Mutational analysis of a nanobody against a SoFic-like C-terminal domain protein

The target was a bacterial adenylyltransferase SoFic-like C-terminal domain-containing protein, of which the sequence used may be a single domain. Its binding site combined helices, strands and a loop, with charged and hydrophobic side chains close together.

Target sequence: MLDGIIDTVQNTISLITQMKSTMAEVKHGVREKLPKIYSQDLLNHLFNGNHPYTKIEFIVEELGVSRITATKYLEQLVEHGFLTKQKIGRANYYINDPLYELLIAHS

Starting nanobody sequence: EVQLVESGGGLVQPGGSLRLSCAASGFDFEYHYMYWVRQAPGKGLEWVSEIAPYLSLTKYPQSVRGRFTISRDNAKNTLYLQMNSLRPEDTAVYYCAKDEPGKRYRGGYFDGLVRGQGTLVTVSS

Predicted starting complex, target first:
């Protein structure tokens, strides 16, 4: 019982540490390469969601921007290698690949 | 025009090492996921390694994990594969490859990857 709790706490601390490091590197990269679209709200959305992906409608709802602006943000991030785009059914999903890989490695 | 030019192949004994290079031009190298794939004689293509365009996120299949290391130098538009502890089953033509910007190979067929001409690696006594 106690050993299992200690292992779970240690794994959680490791994941949180790696998420913070990954987020810092992505924030720095986006600020440097895409200063016109960089915002704290955009980057927090990419890392604070329940899933390592987003959609245009999520950006519209959370950031309060037009669909055209949300599309511009996401497509610029894709073009510069910060996200990858995958069509599933009729919807385009924008994947935060460093976060996705970190989450599946932890599970 | 997109060009991927592999080099560094050769004949090596089992347990030896080789370092492959891929000179890339004609696209924004720093924004693309890059790959090494290989084709053993009489066999299909096999994914060997992946490196992200940003961050040092790398992936390997179990067959080469711990023996092969992919790396990139975005300033020189060059991709590398360090191959250690080589085995006869690593004998293949090795190709440098890329996908479209914002795409990432997720398994399956290699239809969407652009490859170079390849470099032959032979591991034999």
């Amino acid at each position: 019982m106690l050993d299992g709790i200690i292992d779970t706490v240690q794994n959680t601390i490791s994941l949180i540490t790696q998420m913070k490091s990954t987020m810092a590197e992505v924030k720095h990269g986006v600020r440097e390469k895409l200063p016109k679209i960089y915002s704290q709200d955009l980057l927090n959305h990419l890392f604070n969601g329940n899933h390592p992906y987003t959609k245009i409608e999520f950006i519209v709802e959370e950031l309060g921007v037009s669909r055209i602006t949300a599309t511009k943000y996401l497509e610029q991030l894709v073009e510069h290698g910060f996200l990858t785009k995958q069509k599933i059914g009729r919807a385009n999903y924008y994947i935060n690949d460093p976060l996705y890989e970190l989450l599946i490695a932890h599970s | 025009e997109v060009q991927l030019v592999e080099s560094g192949g050769g004949l090596v004994q089992p347990g030896g090492s080789l370092r492959l290079s891929c000179a890339a031009s004609g696209f924004d190298f720093e924004y693309h996921y890059m790959y090494w794939v290989r084709q053993a004689p009489g066999k299909g293509l096999e994914w060997v390694s992946e490196i992200a365009p940003y961050l040092s996120l790398t992936k390997y299949p179990q067959s080469v994990r711990g023996r092969f290391t992919i790396s990139r130098d975005n300033a020189k538009n060059t991709l590398y594969l360090q191959m250690n502890s080589l085995r006869p089953e690593d004998t293949a033509v090795y190709y440098c490859a890329k996908d479209e910007p914002g795409k990432r190979y997720r398994g399956g067929y290699f239809d969407g990857l652009v490859r170079g001409q390849g470099t032959l690696v032979t591991v034999s006594s």

Residues were numbered sequentially along each chain, without an antibody scheme. Initially, the nanobody's CDR1 loop met target K33, H80, T84 and D97, CDR2 spanned a surface including target E25, F82 and P98, and CDR3 reached target K85 and the acidic D97 and E101. Each round mutated the parent, the best design up to that point. All structures and binding effects were predicted by computation, and none was measured experimentally.

1. The first round combined Y54H, L57F, G102N and R106S. Binder Y54 had contacted target E25, G29 and F82, while L57 met target E101, G102 the K85 backbone, and R106 both T84 and D97. The calculation strongly disfavored the variant. It could not be placed reliably on the target, and no single mutation could be blamed.

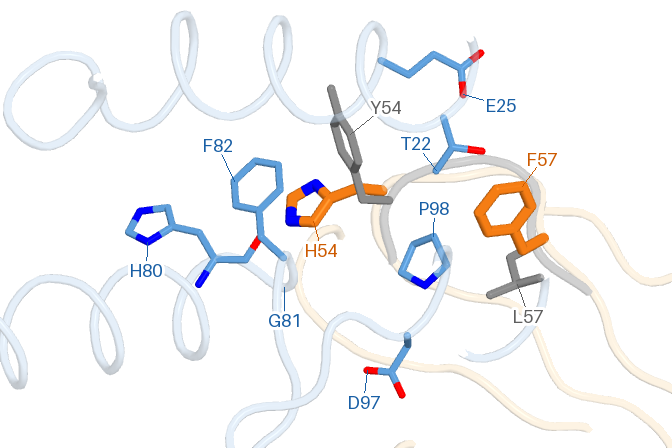
Y54H and L57F are overlaid on the parent's pose, with old side chains gray, new ones orange, and target residues including E25, F82 and P98 blue. In every panel, a dashed line is a polar contact in that particular model; some don't hold up in repeat predictions, and the text doesn't count them.

2. A52M lengthened a CDR2 side chain that had no persistent target contact. Predicted affinity increased, and the variant became the parent. Methionine lay against target D97 and E101, and binder Y33 gained a hydrogen bond to D97. The long, flexible side chain probably filled space beyond alanine's reach.

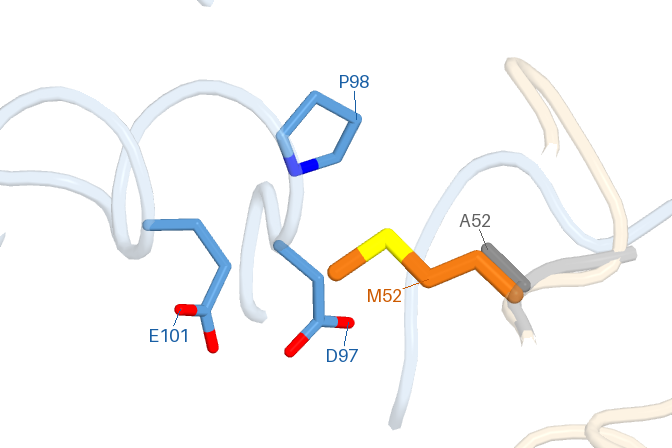
A52M is shown with target D97, P98 and E101.

3. Y54F, G102D, R104K and R106H came next. Binder Y54 had touched target E25, V26, G29 and F82, G102 had bonded to the target K85 backbone, and both arginines had paired with target D97. The variant was predicted to bind far more weakly. No dependable complex emerged, although reducing positive charge near an acidic patch may have contributed.

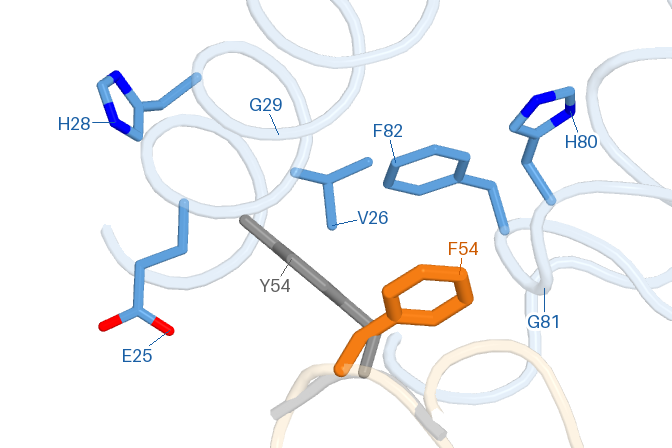
Y54F is overlaid on the parent's pose near target E25, G29 and F82.

4. D28T, L55V, E100P and K103E were made together. Of the old residues, only L55 had steady contacts, with target E25 and P98, while K103 grazed target T84. The calculation favored the set, and all four were carried forward. Valine kept leucine's partners, and binder Y54 gained a hydrogen bond to the target H80 backbone. Some neighboring packing was lost, and binder E50 approached the like-charged target E101. The gain could not be assigned to one mutation.

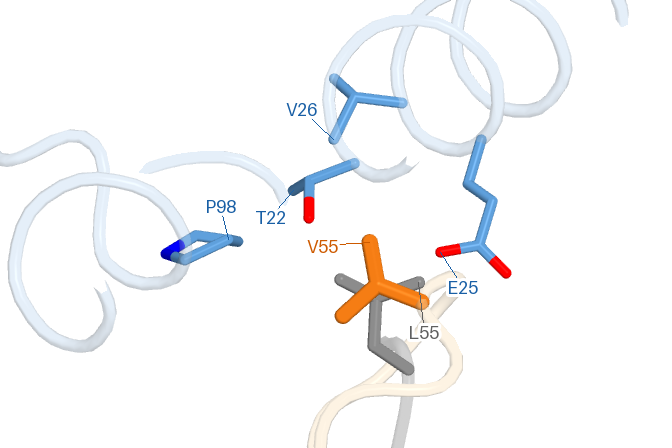
L55V is shown with target T22, E25, V26 and P98.

5. R106Y replaced a CDR3 arginine that contacted target Q86 and I95 and formed a salt bridge with D97. Predicted affinity was essentially unchanged, so the parent was retained. Tyrosine hydrogen-bonded to target D97 and rested against Y100, which may have offset the lost charge pairing.

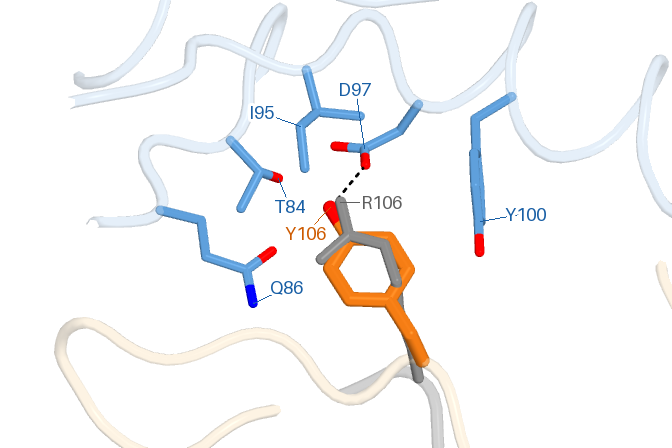
R106Y is shown with target Q86, I95, D97 and Y100.

6. L57G removed a CDR2 side chain lying against target P98 and L102. This was predicted to weaken binding greatly. Glycine made no lasting contact, and binder K59 lost its packing against target E101. Leucine probably both covered the hydrophobic patch and steadied its neighbors.

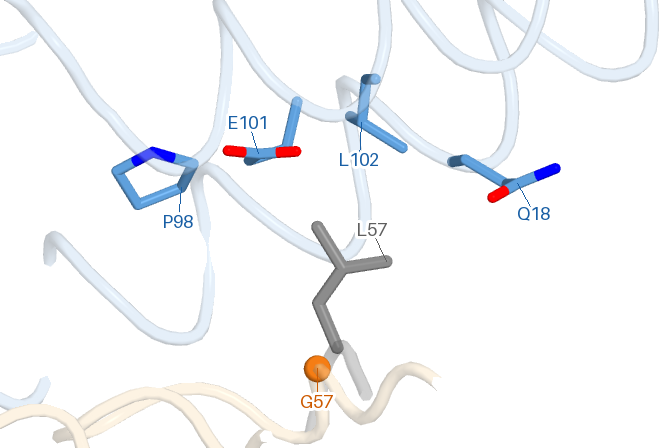
L57G is shown with target P98, E101 and L102.

7. M52S shortened the methionine, which now touched target P98 and E101. Predicted affinity decreased sharply. The model gave no trustworthy arrangement, but a small polar side chain was presumably unable to replace methionine's packing.

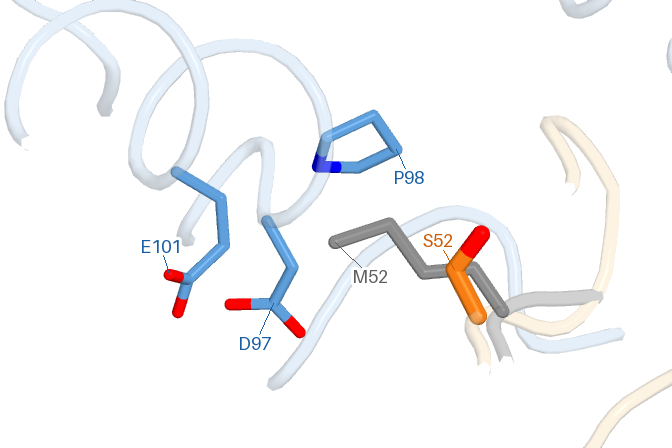
M52S is shown with target D97, P98 and E101.

8. M52V put a branched residue at the same contact with target P98 and E101. The variant was predicted to bind more weakly, though the loss was smaller than with serine. Valine reached only P98, suggesting that length mattered as well as hydrophobicity.

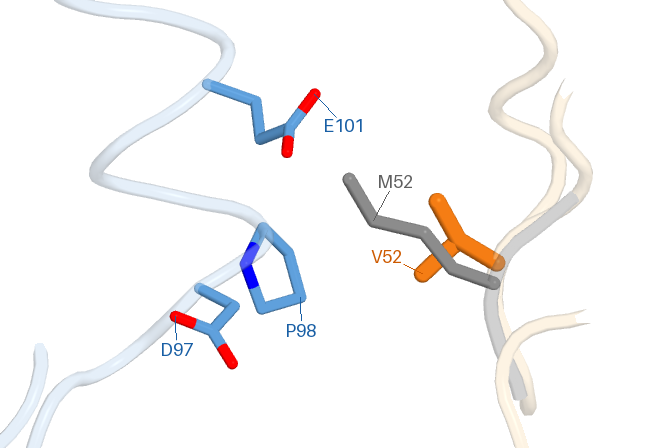
M52V is shown with target D97, P98 and E101.

9. V55A trimmed the CDR2 residue that sat against target E25 and P98. It was strongly disfavored by the calculation. Alanine kept only the E25 contact, and binder M52 and K59 stopped packing against target E101. Valine's bulk may therefore have helped seat the whole loop.

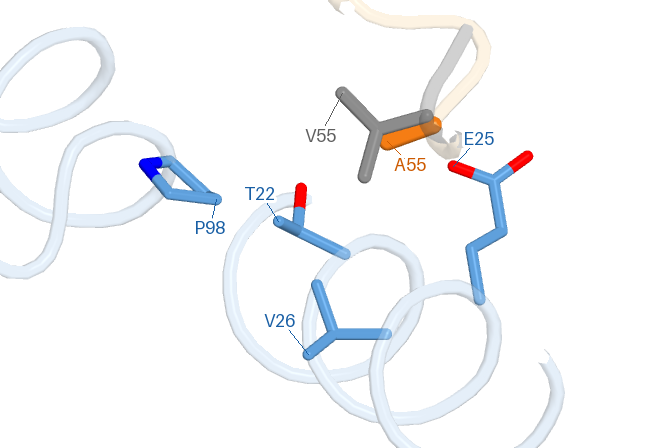
V55A is shown with target T22, E25, V26 and P98.

10. Y33V, M52N, Y54L and R106Y altered all three binding loops. The old residues had contacted, respectively, target D97; P98 and E101; H80 through F82; and Q86, I95 and D97. Predicted affinity fell steeply, and the binding geometry was uncertain. Since R106Y alone had been neutral, lost aromatic or methionine packing was a plausible cause.

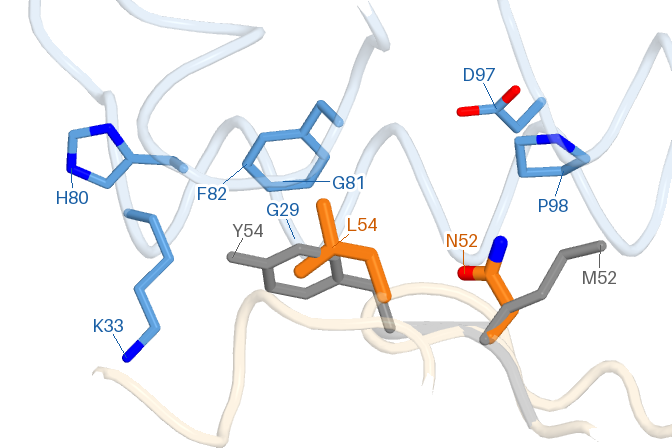
Y54L and M52N are overlaid on the parent's pose near target H80, F82, D97 and P98.

11. Y31H, P53D, L57Y and K59N followed. Binder Y31 had hydrogen-bonded to target H80, P53 had brushed target G81, L57 had covered target P98 and L102, and K59 had paired with target E101. The combination was predicted to weaken binding severely. No reliable structure was obtained, but adding an acid and removing a lysine may have suited this acidic surface poorly.

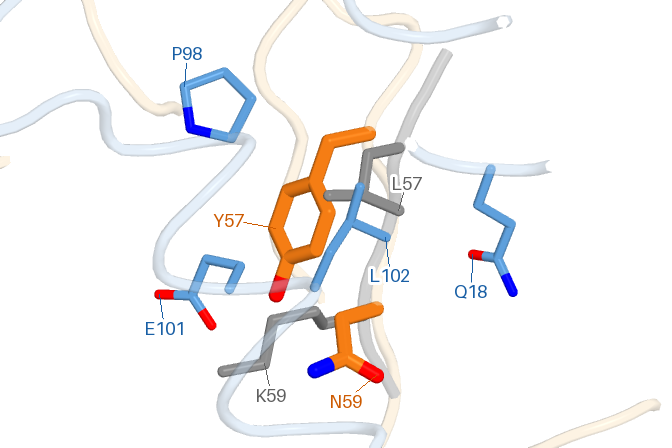
L57Y and K59N are overlaid on the parent's pose near target P98, E101 and L102.

12. Y31Q, M52S, V55I and K59V changed residues that together contacted target H80, E25, P98 and E101. The calculation heavily disfavored this variant and could not position it with confidence. M52S, already damaging alone, might have sufficed, leaving the effects of the others unknown.

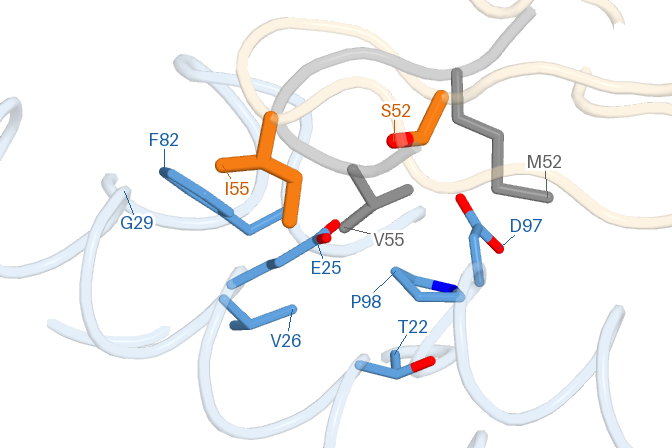
V55I and M52S are shown with target E25, F82, D97 and P98.

13. D99T removed a negative charge from a CDR3 position with no stable target contact. The variant was predicted to bind much more tightly and became the parent. Threonine made no steady contact either, but binder Y33, M52 and P53 regained packing against target T84, D97 and G81, respectively. Binder E50 no longer lay close to target E101, although the CDR3 arginines lost contacts with target T84 and Q86. The benefit was probably indirect, through loop shape or reduced charge repulsion.

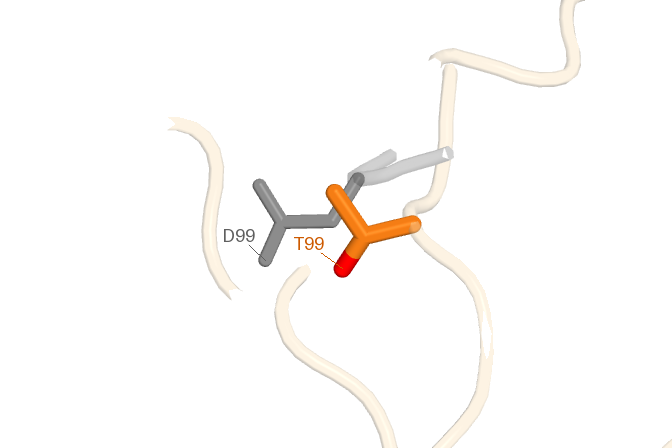
D99T is shown with no target residue near enough to be drawn.

14. Y54F, V55S, L57R and G102S were combined. Binder Y54 had touched target K33 and H80 through F82, V55 and L57 had shared target P98, and G102 had bonded to the target K85 backbone. Predicted affinity decreased greatly. No convincing complex was found, but polar replacements around P98 may have disrupted hydrophobic packing.

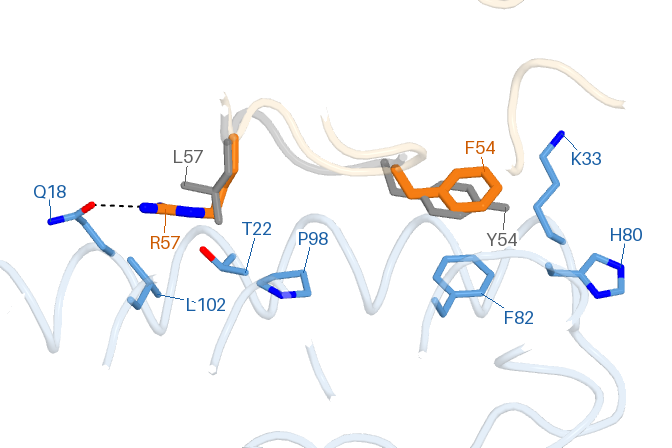
Y54F and L57R are shown with target K33, H80, F82 and P98.

15. V55Y enlarged the residue contacting target E25 and P98. The mutant was predicted to bind much more weakly. Tyrosine met target T22 instead, and the binder S56 backbone lost its hydrogen bond to target E25. The ring was probably too large for valine's niche.

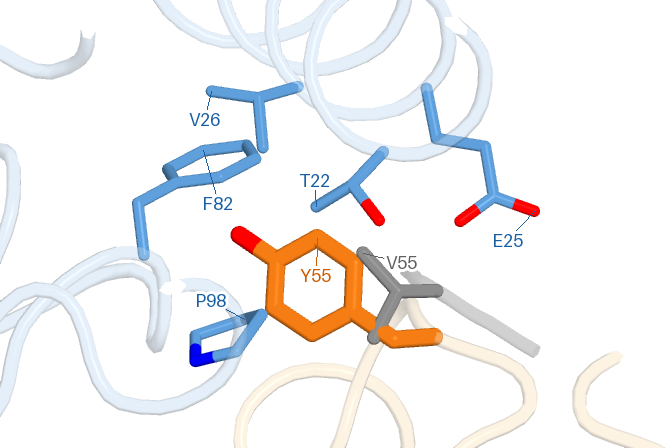
V55Y is shown with target T22, E25, F82 and P98.

16. Y54F, now alone, removed the hydroxyl from a residue that lay against target K33 and H80 through F82 and hydrogen-bonded to the H80 backbone. The calculation showed no clear preference, and the parent stayed. Phenylalanine kept contact with target K33 and F82, and binder Y31 also reached K33. The ring thus seemed more important than the hydroxyl, and Y54F by itself was unlikely to explain rounds 3 and 14.

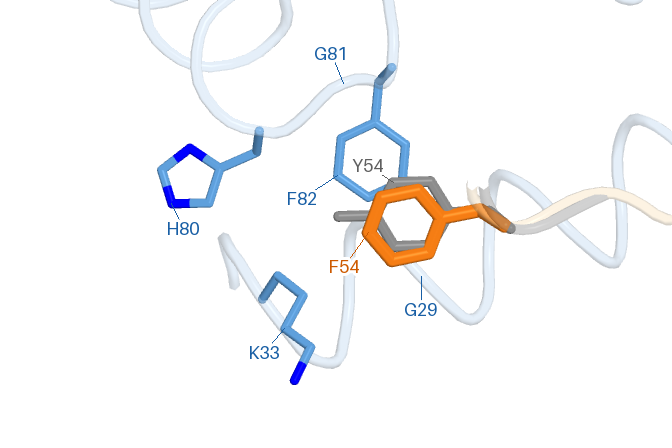
Y54F is shown with target K33, H80, G81 and F82.

17. E30D shortened the CDR1 acid that formed a salt bridge with target K33. Predicted affinity remained about the same, and the mutation was not adopted. Aspartate preserved the bridge, suggesting that charge mattered more than length. A new backbone hydrogen bond between binder G102 and target V78 brought no evident benefit.

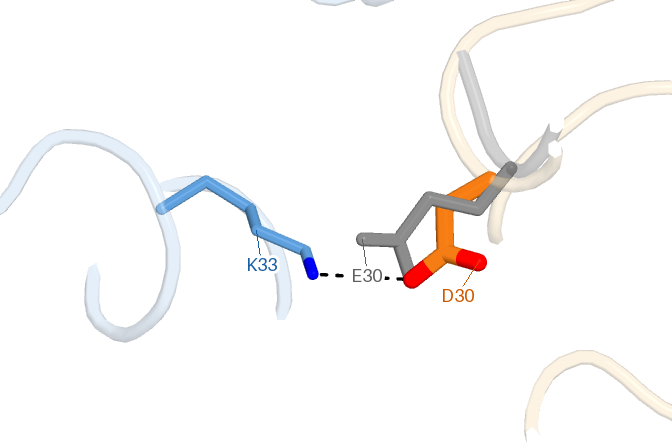
E30D is shown with target K33.

The best design came from round 13 and carried D28T, A52M, L55V, D99T, E100P and K103E. It had a confidently modelled interface and was predicted to bind far more tightly than the starting nanobody.

Final sequence: EVQLVESGGGLVQPGGSLRLSCAASGFTFEYHYMYWVRQAPGKGLEWVSEIMPYVSLTKYPQSVRGRFTISRDNAKNTLYLQMNSLRPEDTAVYYCAKTPPGERYRGGYFDGLVRGQGTLVTVSS

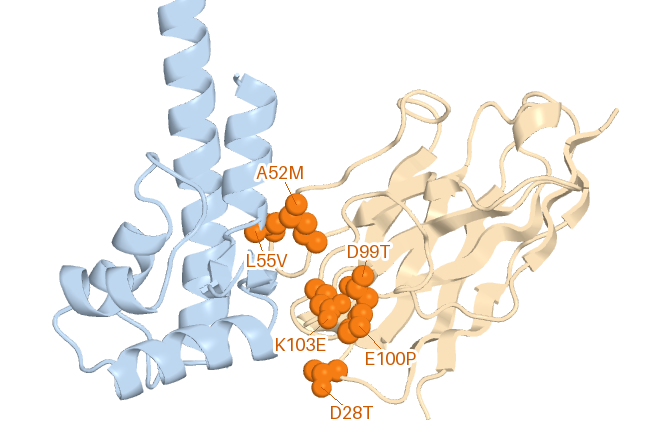
The final complex is shown with the target pale blue, the binder pale orange, and side chains that differ from the start as orange spheres.

Overall, the predictions favored closely fitted hydrophobic CDR2 side chains around target P98: a long methionine at binder position 52, a medium-sized valine at 55 and leucine at 57. Either tyrosine or phenylalanine served at 54, against target K33 and F82. Beside this core, binder K59, R104 and R106 paired with the target's D97 and E101 patch, although tyrosine could replace R106, and either acid at binder position 30 paired with target K33. Binder Y31 and Y33 added packing and G102 bonded to the target K85 backbone, but these, like K59 and R104, were never mutated alone. Away from direct contact, threonine was favored over aspartate at binder position 99. The predictions argued against shortening residue 52, removing the side chain at 57, making 55 very small or very bulky, and replacing several contacting residues at once.